Designing an antibody against a phage gp6-like head-tail connector protein

The target is a phage gp6-like head-tail connector protein from Clostridiaceae: MLKELKQYLREDDNEDILKNLLENGKQYLNKLAGVELDYESNILAKTLLLDYCRYRYNNAIEYFLENFKEDILRLQLESAVMWSAKQKANNE

The starting antibody Fv, numbered sequentially along each chain: VH: EVQLQQSGTVLARPGASVKMSCKASGYTFASYGTHWVKQRPGQGLEWIGTISPVFDFISYNQKFKGKAKLTAVTSASTAYMEVSSLTNEDSAVYYCTRKNLAGGRGFVYWGQGTSVTVSS VL: DVLMTQTPLSLPVSLGDQASISCRSSQSVALTPRLTLLEWYLQKPGQSPKLLIYKASNRASGVPDRFSGSGSGTDFTLKISRVEAEDLGVYYCFQGVGQQTFGGGTKLEIK

Here is the predicted structure of the unmutated complex.
Amino acid sequence: MLKELKQYLREDDNEDILKNLLENGKQYLNKLAGVELDYESNILAKTLLLDYCRYRYNNAIEYFLENFKEDILRLQLESAVMWSAKQKANNE
Amino acid sequence: EVQLQQSGTVLARPGASVKMSCKASGYTFASYGTHWVKQRPGQGLEWIGTISPVFDFISYNQKFKGKAKLTAVTSASTAYMEVSSLTNEDSAVYYCTRKNLAGGRGFVYWGQGTSVTVSS
Amino acid sequence: DVLMTQTPLSLPVSLGDQASISCRSSQSVALTPRLTLLEWYLQKPGQSPKLLIYKASNRASGVPDRFSGSGSGTDFTLKISRVEAEDLGVYYCFQGVGQQTFGGGTKLEIK
């Protein structure tokens, strides 16, 4: 994730800042989704994390929820389906 | 109706501090950033900073770091700004303002301003 | 650290004239290729500022169509097609990327 974020923001020097952005973004998105997301394999989650970091890095984070409303809803629905399927499998 | 109600006029001495308030109504306070803007008499607008509770995010104009401190009490729907080590340069009207975020709109909602006068 | 330069500082007009105000940023004010955080405000004497234009070219609610914004990248323009008495005051551009910044202001006044 850090390498991808460096490329996305075109920021090579401030690794500690970028690591903090990633950690903050993961905590925020995991909370929204209700699960711990796999940012390596889930492309929607990865894209939202990178954009969360871009918005926060540019002091524009207050726009994030409104601008990504549809993607966030899709992430939440996807996560609820996966959770529900896991519960169903466990009960069988 | 969105409203931002600011605290009253302040007369202060050099070297003191002032803490002013911005009480919000008509919306979910925690979901929006509160921004602060300075305007000296006969001068232009200067952005001071913002505090956004939902994102645990505070950002300052570099000029005002150490001069201004932004806080919020979400349960009281109130944002605060404290301006420290007052000088005549701090004599200004201070606005709180909120963006309308639908469609990427800007500062639609403004408080009435708090006038601060620093005199010896 | 984005510098916002407005010209002119003072713009004397007659009622009914067209007015044009320029705002130039030292860096791009686009957050993404399709999102330009450039706004225009009018402040009348004794009042709080009022949003006129957002995202460089979109009129805010209740703003007459004689106001138009244009530009991209670093160069932006506000035009008033027919100045009315209620349009007098100080105009500010504003950018919202990085350290948010107002321009220095342009006073629109009667000749």
């Amino acid at each position: 994730m850090l390498k991808e974020l460096k490329q996305y923001l075109r920021e090579d020097d401030n690794e500690d800042i970028l690591k903090n952005l990633l950690e903050n973004g993961k905590q925020y998105l995991n909370k929204l989704a209700g699960v711990e997301l796999d940012y390596e394999s889930n492309i929607l989650a990865k894209t939202l994390l990178l954009d969360y970091c871009r918005y926060r890095y540019n002091n524009a984070i207050e726009y994030f929820l409104e601008n990504f409303k549809e993607d966030i809803l899709r992430l939440q629905l996807e996560s609820a389906v996966m959770w529900s399927a896991k519960q169903k499998a466990n009960n069988e | 109706e969105v409203q931002l109600q600011q605290s009253g006029t302040v007369l202060a001495r050099p070297g003191a501090s002032v803490k002013m308030s911005c009480k919000a109504s008509g919306y979910t306070f925690a979901s929006y950033g509160t921004h602060w803007v300075k305007q000296r008499p006969g001068q232009g607008l200067e952005w001071i900073g913002t505090i956004s509770p939902v994102f645990d995010f505070i950002s300052y104009n570099q000029k005002f770091k150490g001069k201004a401190k932004l806080t919020a009490v979400t349960s009281a729907s109130t944002a605060y700004m404290e301006v420290s080590s007052l000088t005549n340069e701090d004599s200004a009207v201070y606005y709180c303002t909120r963006k309308n975020l639908a469609g990427g709109r800007g500062f639609v909602y403004w408080g009435q301003g708090t006038s601060v006068t620093v005199s010896s | 650290d984005v510098l916002m330069t407005q010209t002119p500082l003072s713009l004397p007009v007659s009622l009914g004239d067209q007015a044009s105000i320029s705002c130039r940023s030292s860096q791009s004010v686009a957050l993404t290729p399709r999102l330009t955080l450039l706004e225009w405000y009018l402040q009348k004497p004794g009042q709080s500022p009022k949003l006129l234009i957002y995202k460089a070219s979109n009129r805010a609610s209740g703003v007459p169509d004689r106001f138009s914004g244009s530009g991209s990248g670093t160069d932006f323009t506000l035009k008033i097609s027919r100045v009315e008495a209620e349009d007098l005051g100080v105009y500010y551009c504003f950018q919202g990327v990085g350290q948010q910044t107002f321009g220095g202001g342009t006073k629109l006044e009667i000749k």

All structures and binding outcomes here are computed, and none has been tested experimentally.

Trial 1. With heavy-chain alanine 102 changed to serine, the predicted complex is about as tight as with the starting design, our first template. Both side chains only graze target Glu66 from CDR-H3, so the added hydroxyl apparently has little to do. The template stays.

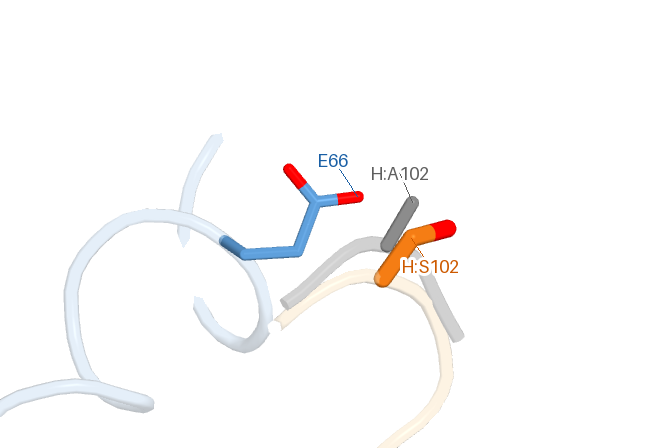
Heavy-chain alanine 102 to serine near target Glu66, with the old side chain gray, the new one orange and the target blue. The close-ups each come from a single predicted structure, whose polar contacts are dashed; a bond that most other predictions lack is treated as absent in the text.

Trial 2. Light-chain glutamine 100 to histidine seems to enhance predicted affinity. In CDR-L3, the glutamine hydrogen-bonds to the backbone of target Asn59, whereas the histidine rests against that residue. A flat, less flexible ring may fit here well enough to outweigh the lost bond. This becomes the template.

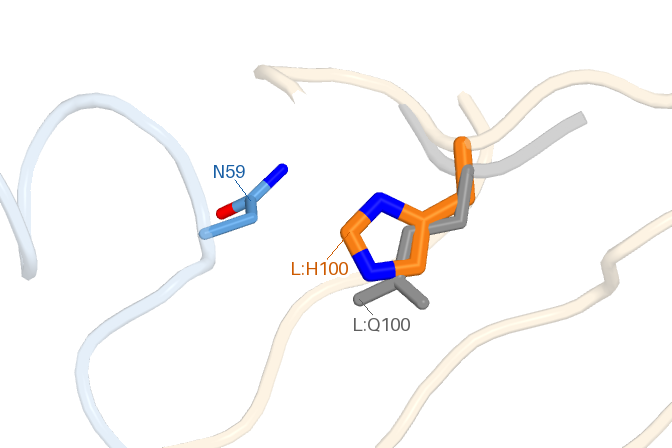
Light-chain glutamine 100 to histidine, with target Asn59.

Trial 3. The predicted effect of heavy-chain phenylalanine 107 to glycine on binding is strongly detrimental. Neither residue keeps contact with the target, yet heavy-chain Lys99 loses its salt bridge to target Glu62, and both it and heavy-chain Phe55 stop packing there. A few contacts appear elsewhere. The ring probably braces CDR-H3, a job that tiny, flexible glycine cannot do. It is not kept.

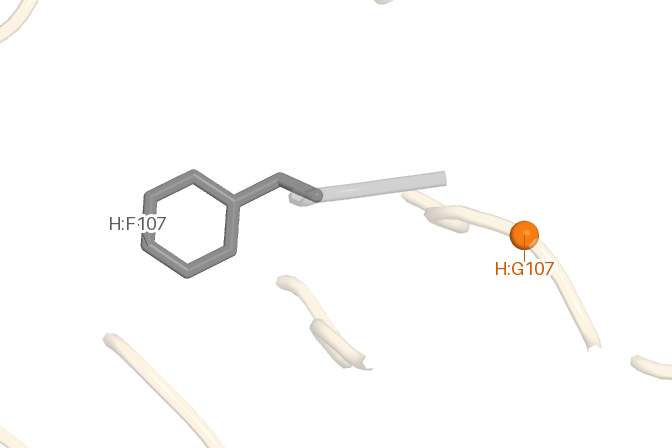
Heavy-chain phenylalanine 107 to glycine, with the old binder laid onto the new pose and no target residue close enough to draw.

Trial 4. Heavy-chain phenylalanine 55 to methionine and glycine 104 to isoleucine, applied together, yield a predicted binder roughly equivalent to the template. In CDR-H2, methionine retains the contacts with target Tyr28, Ile61 and Arg56 but gives up Tyr52, Glu62 and Leu65. In CDR-H3, isoleucine lies against target Tyr63 and Glu66, where glycine only brushes Tyr63. Gain and loss may cancel. Neither is carried forward.

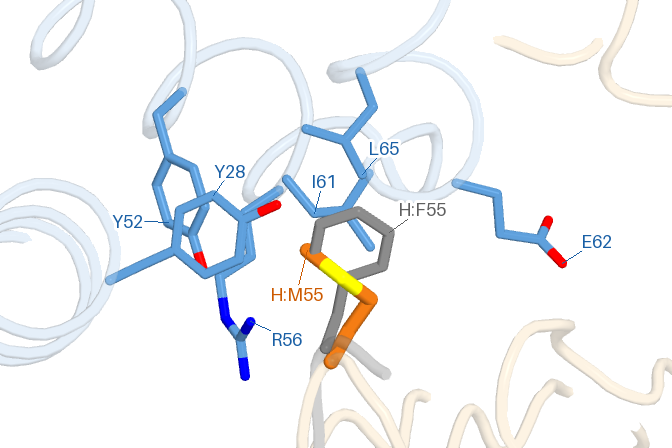
Heavy-chain phenylalanine 55 to methionine, with target Tyr28, Tyr52, Arg56, Ile61, Glu62 and Leu65.

Trial 5. Benchmarked against the template, the light-chain leucine 31 to tryptophan variant ranks far lower for predicted binding. This CDR-L1 leucine sits against target Tyr55, Asn58 and Ala60, and tryptophan keeps all three while adding Arg54. The contacts don't explain the drop, though the bulky ring may be awkward to accommodate. Leucine stays.

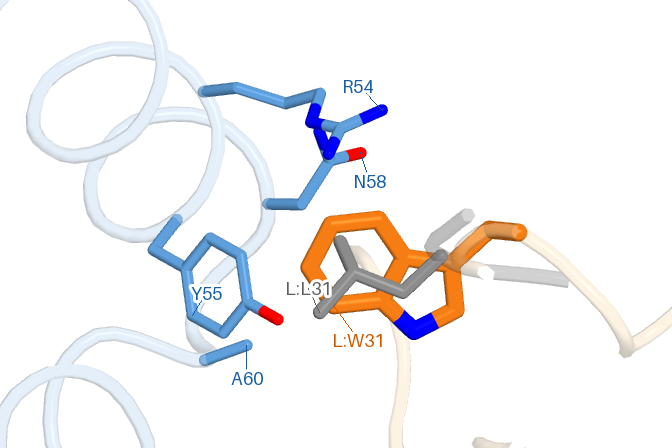
Light-chain leucine 31 to tryptophan, with target Arg54, Tyr55, Asn58 and Ala60.

Trial 6. The predicted affinity conferred by heavy-chain histidine 35 to arginine about equals that of the template. The CDR-H1 histidine hydrogen-bonds to target Glu62, but arginine, despite its complementary charge, finds no lasting partner on the target. Other contacts shift, and new ones, including a hydrogen bond from light-chain Glu39 to target Tyr63, may compensate. The template is unchanged.

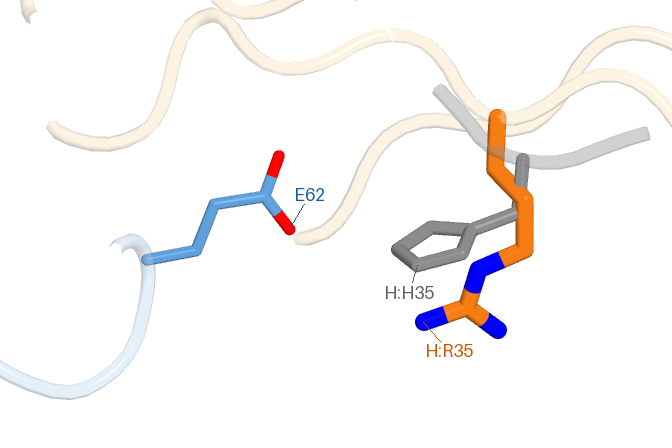
Heavy-chain histidine 35 to arginine, with target Glu62.

Trial 7. The complex bearing heavy-chain phenylalanine 57 to aspartate is predicted to be much looser than with the template. The CDR-H2 ring covers target Arg56, Asn59 and Ile61. Aspartate reaches only Arg56, without forming a salt bridge, and neighboring heavy-chain Asp56 loses its backbone hydrogen bond to that arginine. This patch seems to prefer a broad nonpolar face to a small charge. Phenylalanine stays.

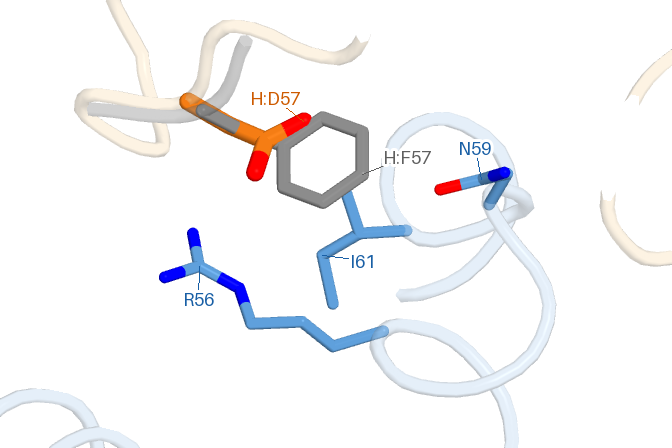
Heavy-chain phenylalanine 57 to aspartate, with target Arg56, Asn59 and Ile61.

Trial 8. Heavy-chain serine 31 to leucine, paired with heavy-chain phenylalanine 107 to glycine, seems to diminish predicted affinity sharply. Neither position, in CDR-H1 and CDR-H3 respectively, holds a target contact before or after. The same contacts with target Glu62 vanish as in trial 3, salt bridge included, so the glycine is probably enough to explain the fall. Both replacements are dropped.

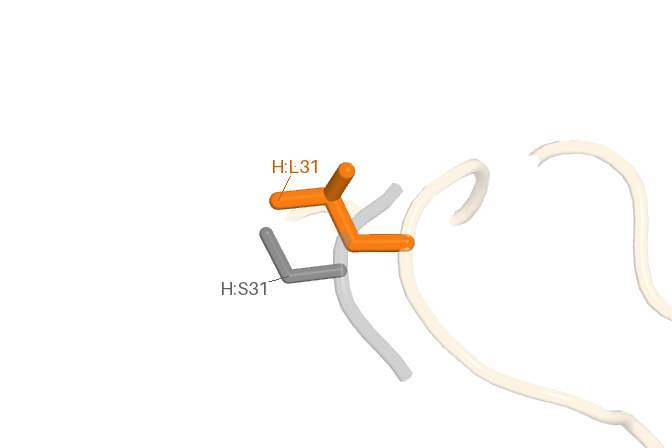
Heavy-chain serine 31 to leucine, with no target residue close enough to draw.

Trial 9. The combined effect of heavy-chain phenylalanine 57 to leucine and glycine 104 to arginine on predicted binding is detrimental. Like aspartate before it, leucine touches target Arg56 but misses Asn59 and Ile61. The arginine spreads over target Tyr63, Glu66 and Asn67, hydrogen-bonding to the last, while heavy-chain Phe55 and Lys99 lose some packing. The missing ring is a plausible cause, though neither replacement is tested alone. The template stands.

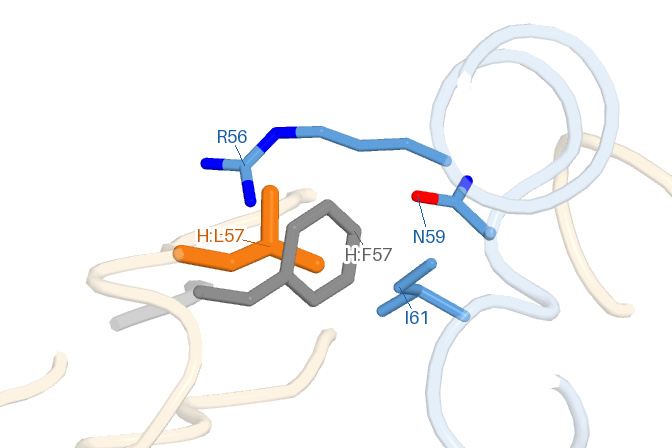
Heavy-chain phenylalanine 57 to leucine, with target Arg56, Asn59 and Ile61.

Trial 10. Heavy-chain serine 52 to valine yields a binder predicted to be tighter. Serine hardly reaches target Glu62 from CDR-H2, while valine packs against it. Even a glutamate has a nonpolar stretch of side chain, and the branched valine probably fills a small gap beside it. This is the new template.

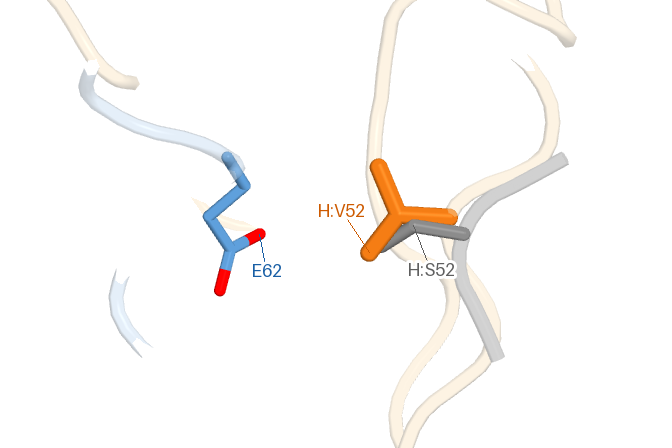
Heavy-chain serine 52 to valine, with target Glu62.

Trial 11. Set against the template, the variant with light-chain valine 29 to proline and leucine 35 to phenylalanine ranks higher for predicted binding. Both lie in CDR-L1. Where leucine only skims target Tyr55 and Asn67, phenylalanine nestles against Tyr55 and Tyr63, a natural setting for an aromatic ring. Position 29 stays off the target, but proline may stiffen the loop, and light-chain Leu31 trades target Ala60 for Arg54. The credit can't be divided, and both enter the template.

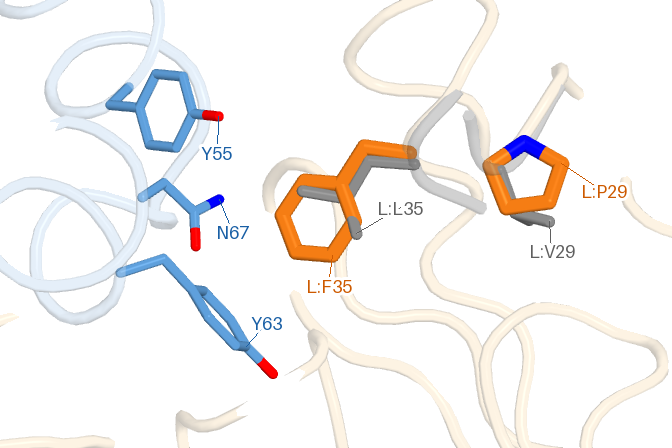
Light-chain leucine 35 to phenylalanine and valine 29 to proline, with target Tyr55, Tyr63 and Asn67.

Trial 12. The expected affinity with heavy-chain arginine 105 to isoleucine roughly matches that of the template. This CDR-H3 arginine uses its backbone to hydrogen-bond to target Tyr63, and isoleucine leaves only a glancing contact. Neither the bond nor the positive charge appears essential. The template keeps its arginine.

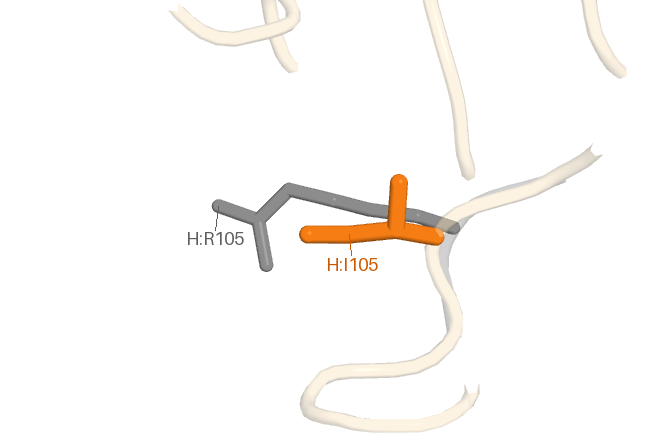
Heavy-chain arginine 105 to isoleucine, with no target residue close enough to draw.

Trial 13. With heavy-chain serine 59 to aspartate and light-chain valine 97 to alanine, the modelled complex is likely looser than with the template. In CDR-H2, aspartate preserves the hydrogen bond to target Asn59 and adds packing. In CDR-L3, the shorter alanine largely loses valine's hold on target Asn58. That gap, the cost of burying a charge, or both could be responsible. Neither replacement is kept.

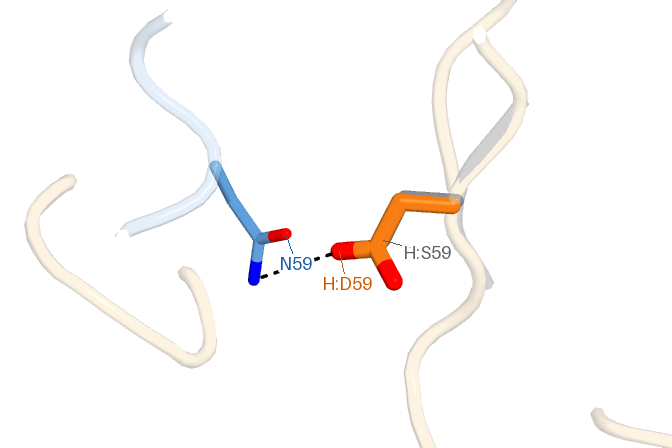
Heavy-chain serine 59 to aspartate, with target Asn59.

Trial 14. Heavy-chain arginine 105 to serine, together with light-chain leucine 31 to glutamate, seems to reduce predicted affinity. Serine swaps the backbone bond to target Tyr63 for packing. Glutamate gains a salt bridge to target Arg54 and a hydrogen bond to Asn58, but gives up Tyr55, and light-chain Thr32 slips off Arg54. Since position 105 tolerates isoleucine, losing the nonpolar leucine is the likelier cause, though the pairing leaves this open. The template stays.

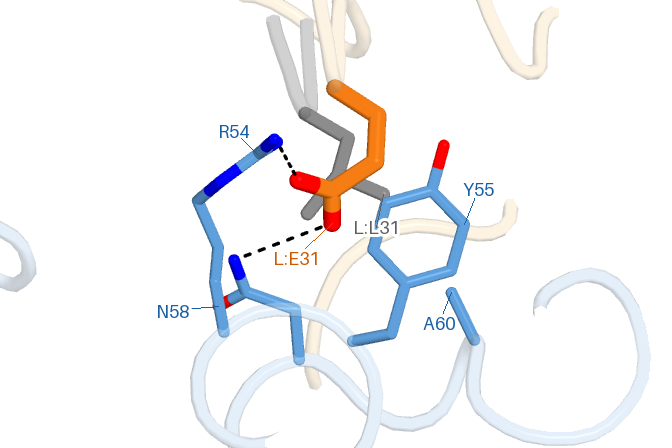
Light-chain leucine 31 to glutamate, with target Arg54, Tyr55, Asn58 and Ala60.

Trial 15. The predicted effect of heavy-chain phenylalanine 55 to asparagine with light-chain glycine 96 to serine is severely detrimental. Asparagine keeps target Ile61 and the backbone bond to Arg56 but abandons Tyr28, Tyr52, Phe64 and Leu65. Position 96, in CDR-L3, only grazes target Asn58 and Asn59 either way, although light-chain Leu31 and Thr32 lose their packing on Arg54. A small polar residue probably suits the greasy patch poorly, but the serine may also disturb its loop. Both are discarded.

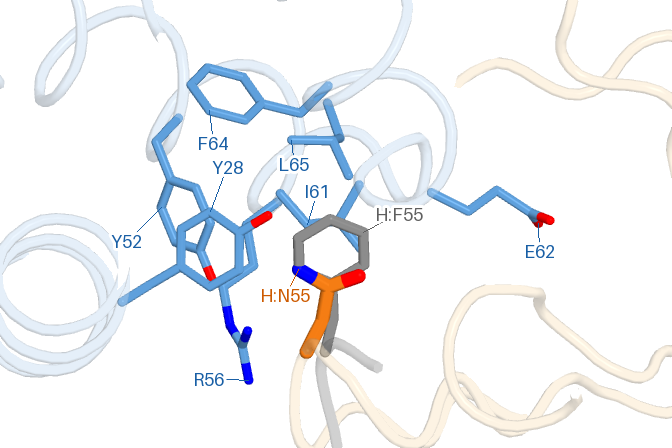
Heavy-chain phenylalanine 55 to asparagine, with target Tyr28, Tyr52, Arg56, Ile61, Glu62, Phe64 and Leu65.

The best design is the template from trial 11, carrying heavy-chain Val52 and light-chain Pro29, Phe35 and His100. Its interface is modelled with confidence, and it is predicted to bind far better than the starting design.

Its sequence is: VH: EVQLQQSGTVLARPGASVKMSCKASGYTFASYGTHWVKQRPGQGLEWIGTIVPVFDFISYNQKFKGKAKLTAVTSASTAYMEVSSLTNEDSAVYYCTRKNLAGGRGFVYWGQGTSVTVSS VL: DVLMTQTPLSLPVSLGDQASISCRSSQSPALTPRFTLLEWYLQKPGQSPKLLIYKASNRASGVPDRFSGSGSGTDFTLKISRVEAEDLGVYYCFQGVGQHTFGGGTKLEIK

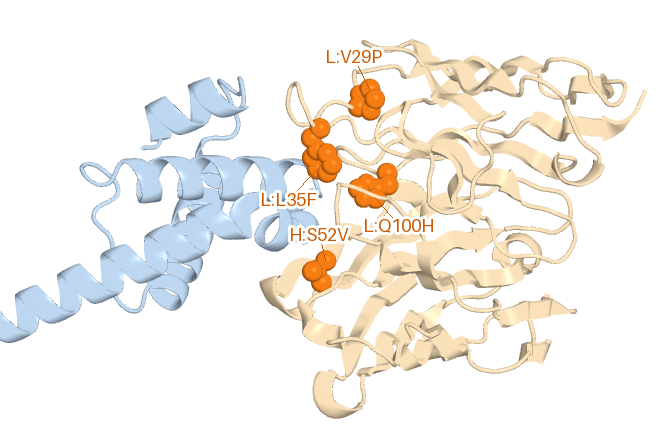
The final complex, with the target pale blue, the binder pale orange and the side chains that differ from the start as orange spheres.

So what does this target want? The predictions favor well-fitted nonpolar cover over its mostly helical stretch from Arg54 to Glu66. On the heavy chain, that means an aromatic ring at 57 across target Arg56, Asn59 and Ile61, and a large hydrophobic residue at 55 against the patch around target Tyr28 and Leu65. Target Glu62 is best served by heavy-chain Val52 alongside it and a salt bridge from heavy-chain Lys99, with Phe107 apparently supporting that loop from behind.

On the light chain, the predictions favor a medium-sized nonpolar residue at 31 by target Tyr55, histidine at 100 against target Asn59, and Phe35, accompanied by Pro29, against target Tyr55 and Tyr63. Light-chain Val97 is worth keeping beside target Asn58, while heavy-chain positions 35, 102 and 105 look more forgiving.

The predictions argue against shrinking the heavy-chain rings at 57 and 107, putting tryptophan at light-chain 31 and, less certainly, making heavy-chain 55 or light-chain 31 polar. Extra contacts, even a new salt bridge, are no guarantee of tighter predicted binding.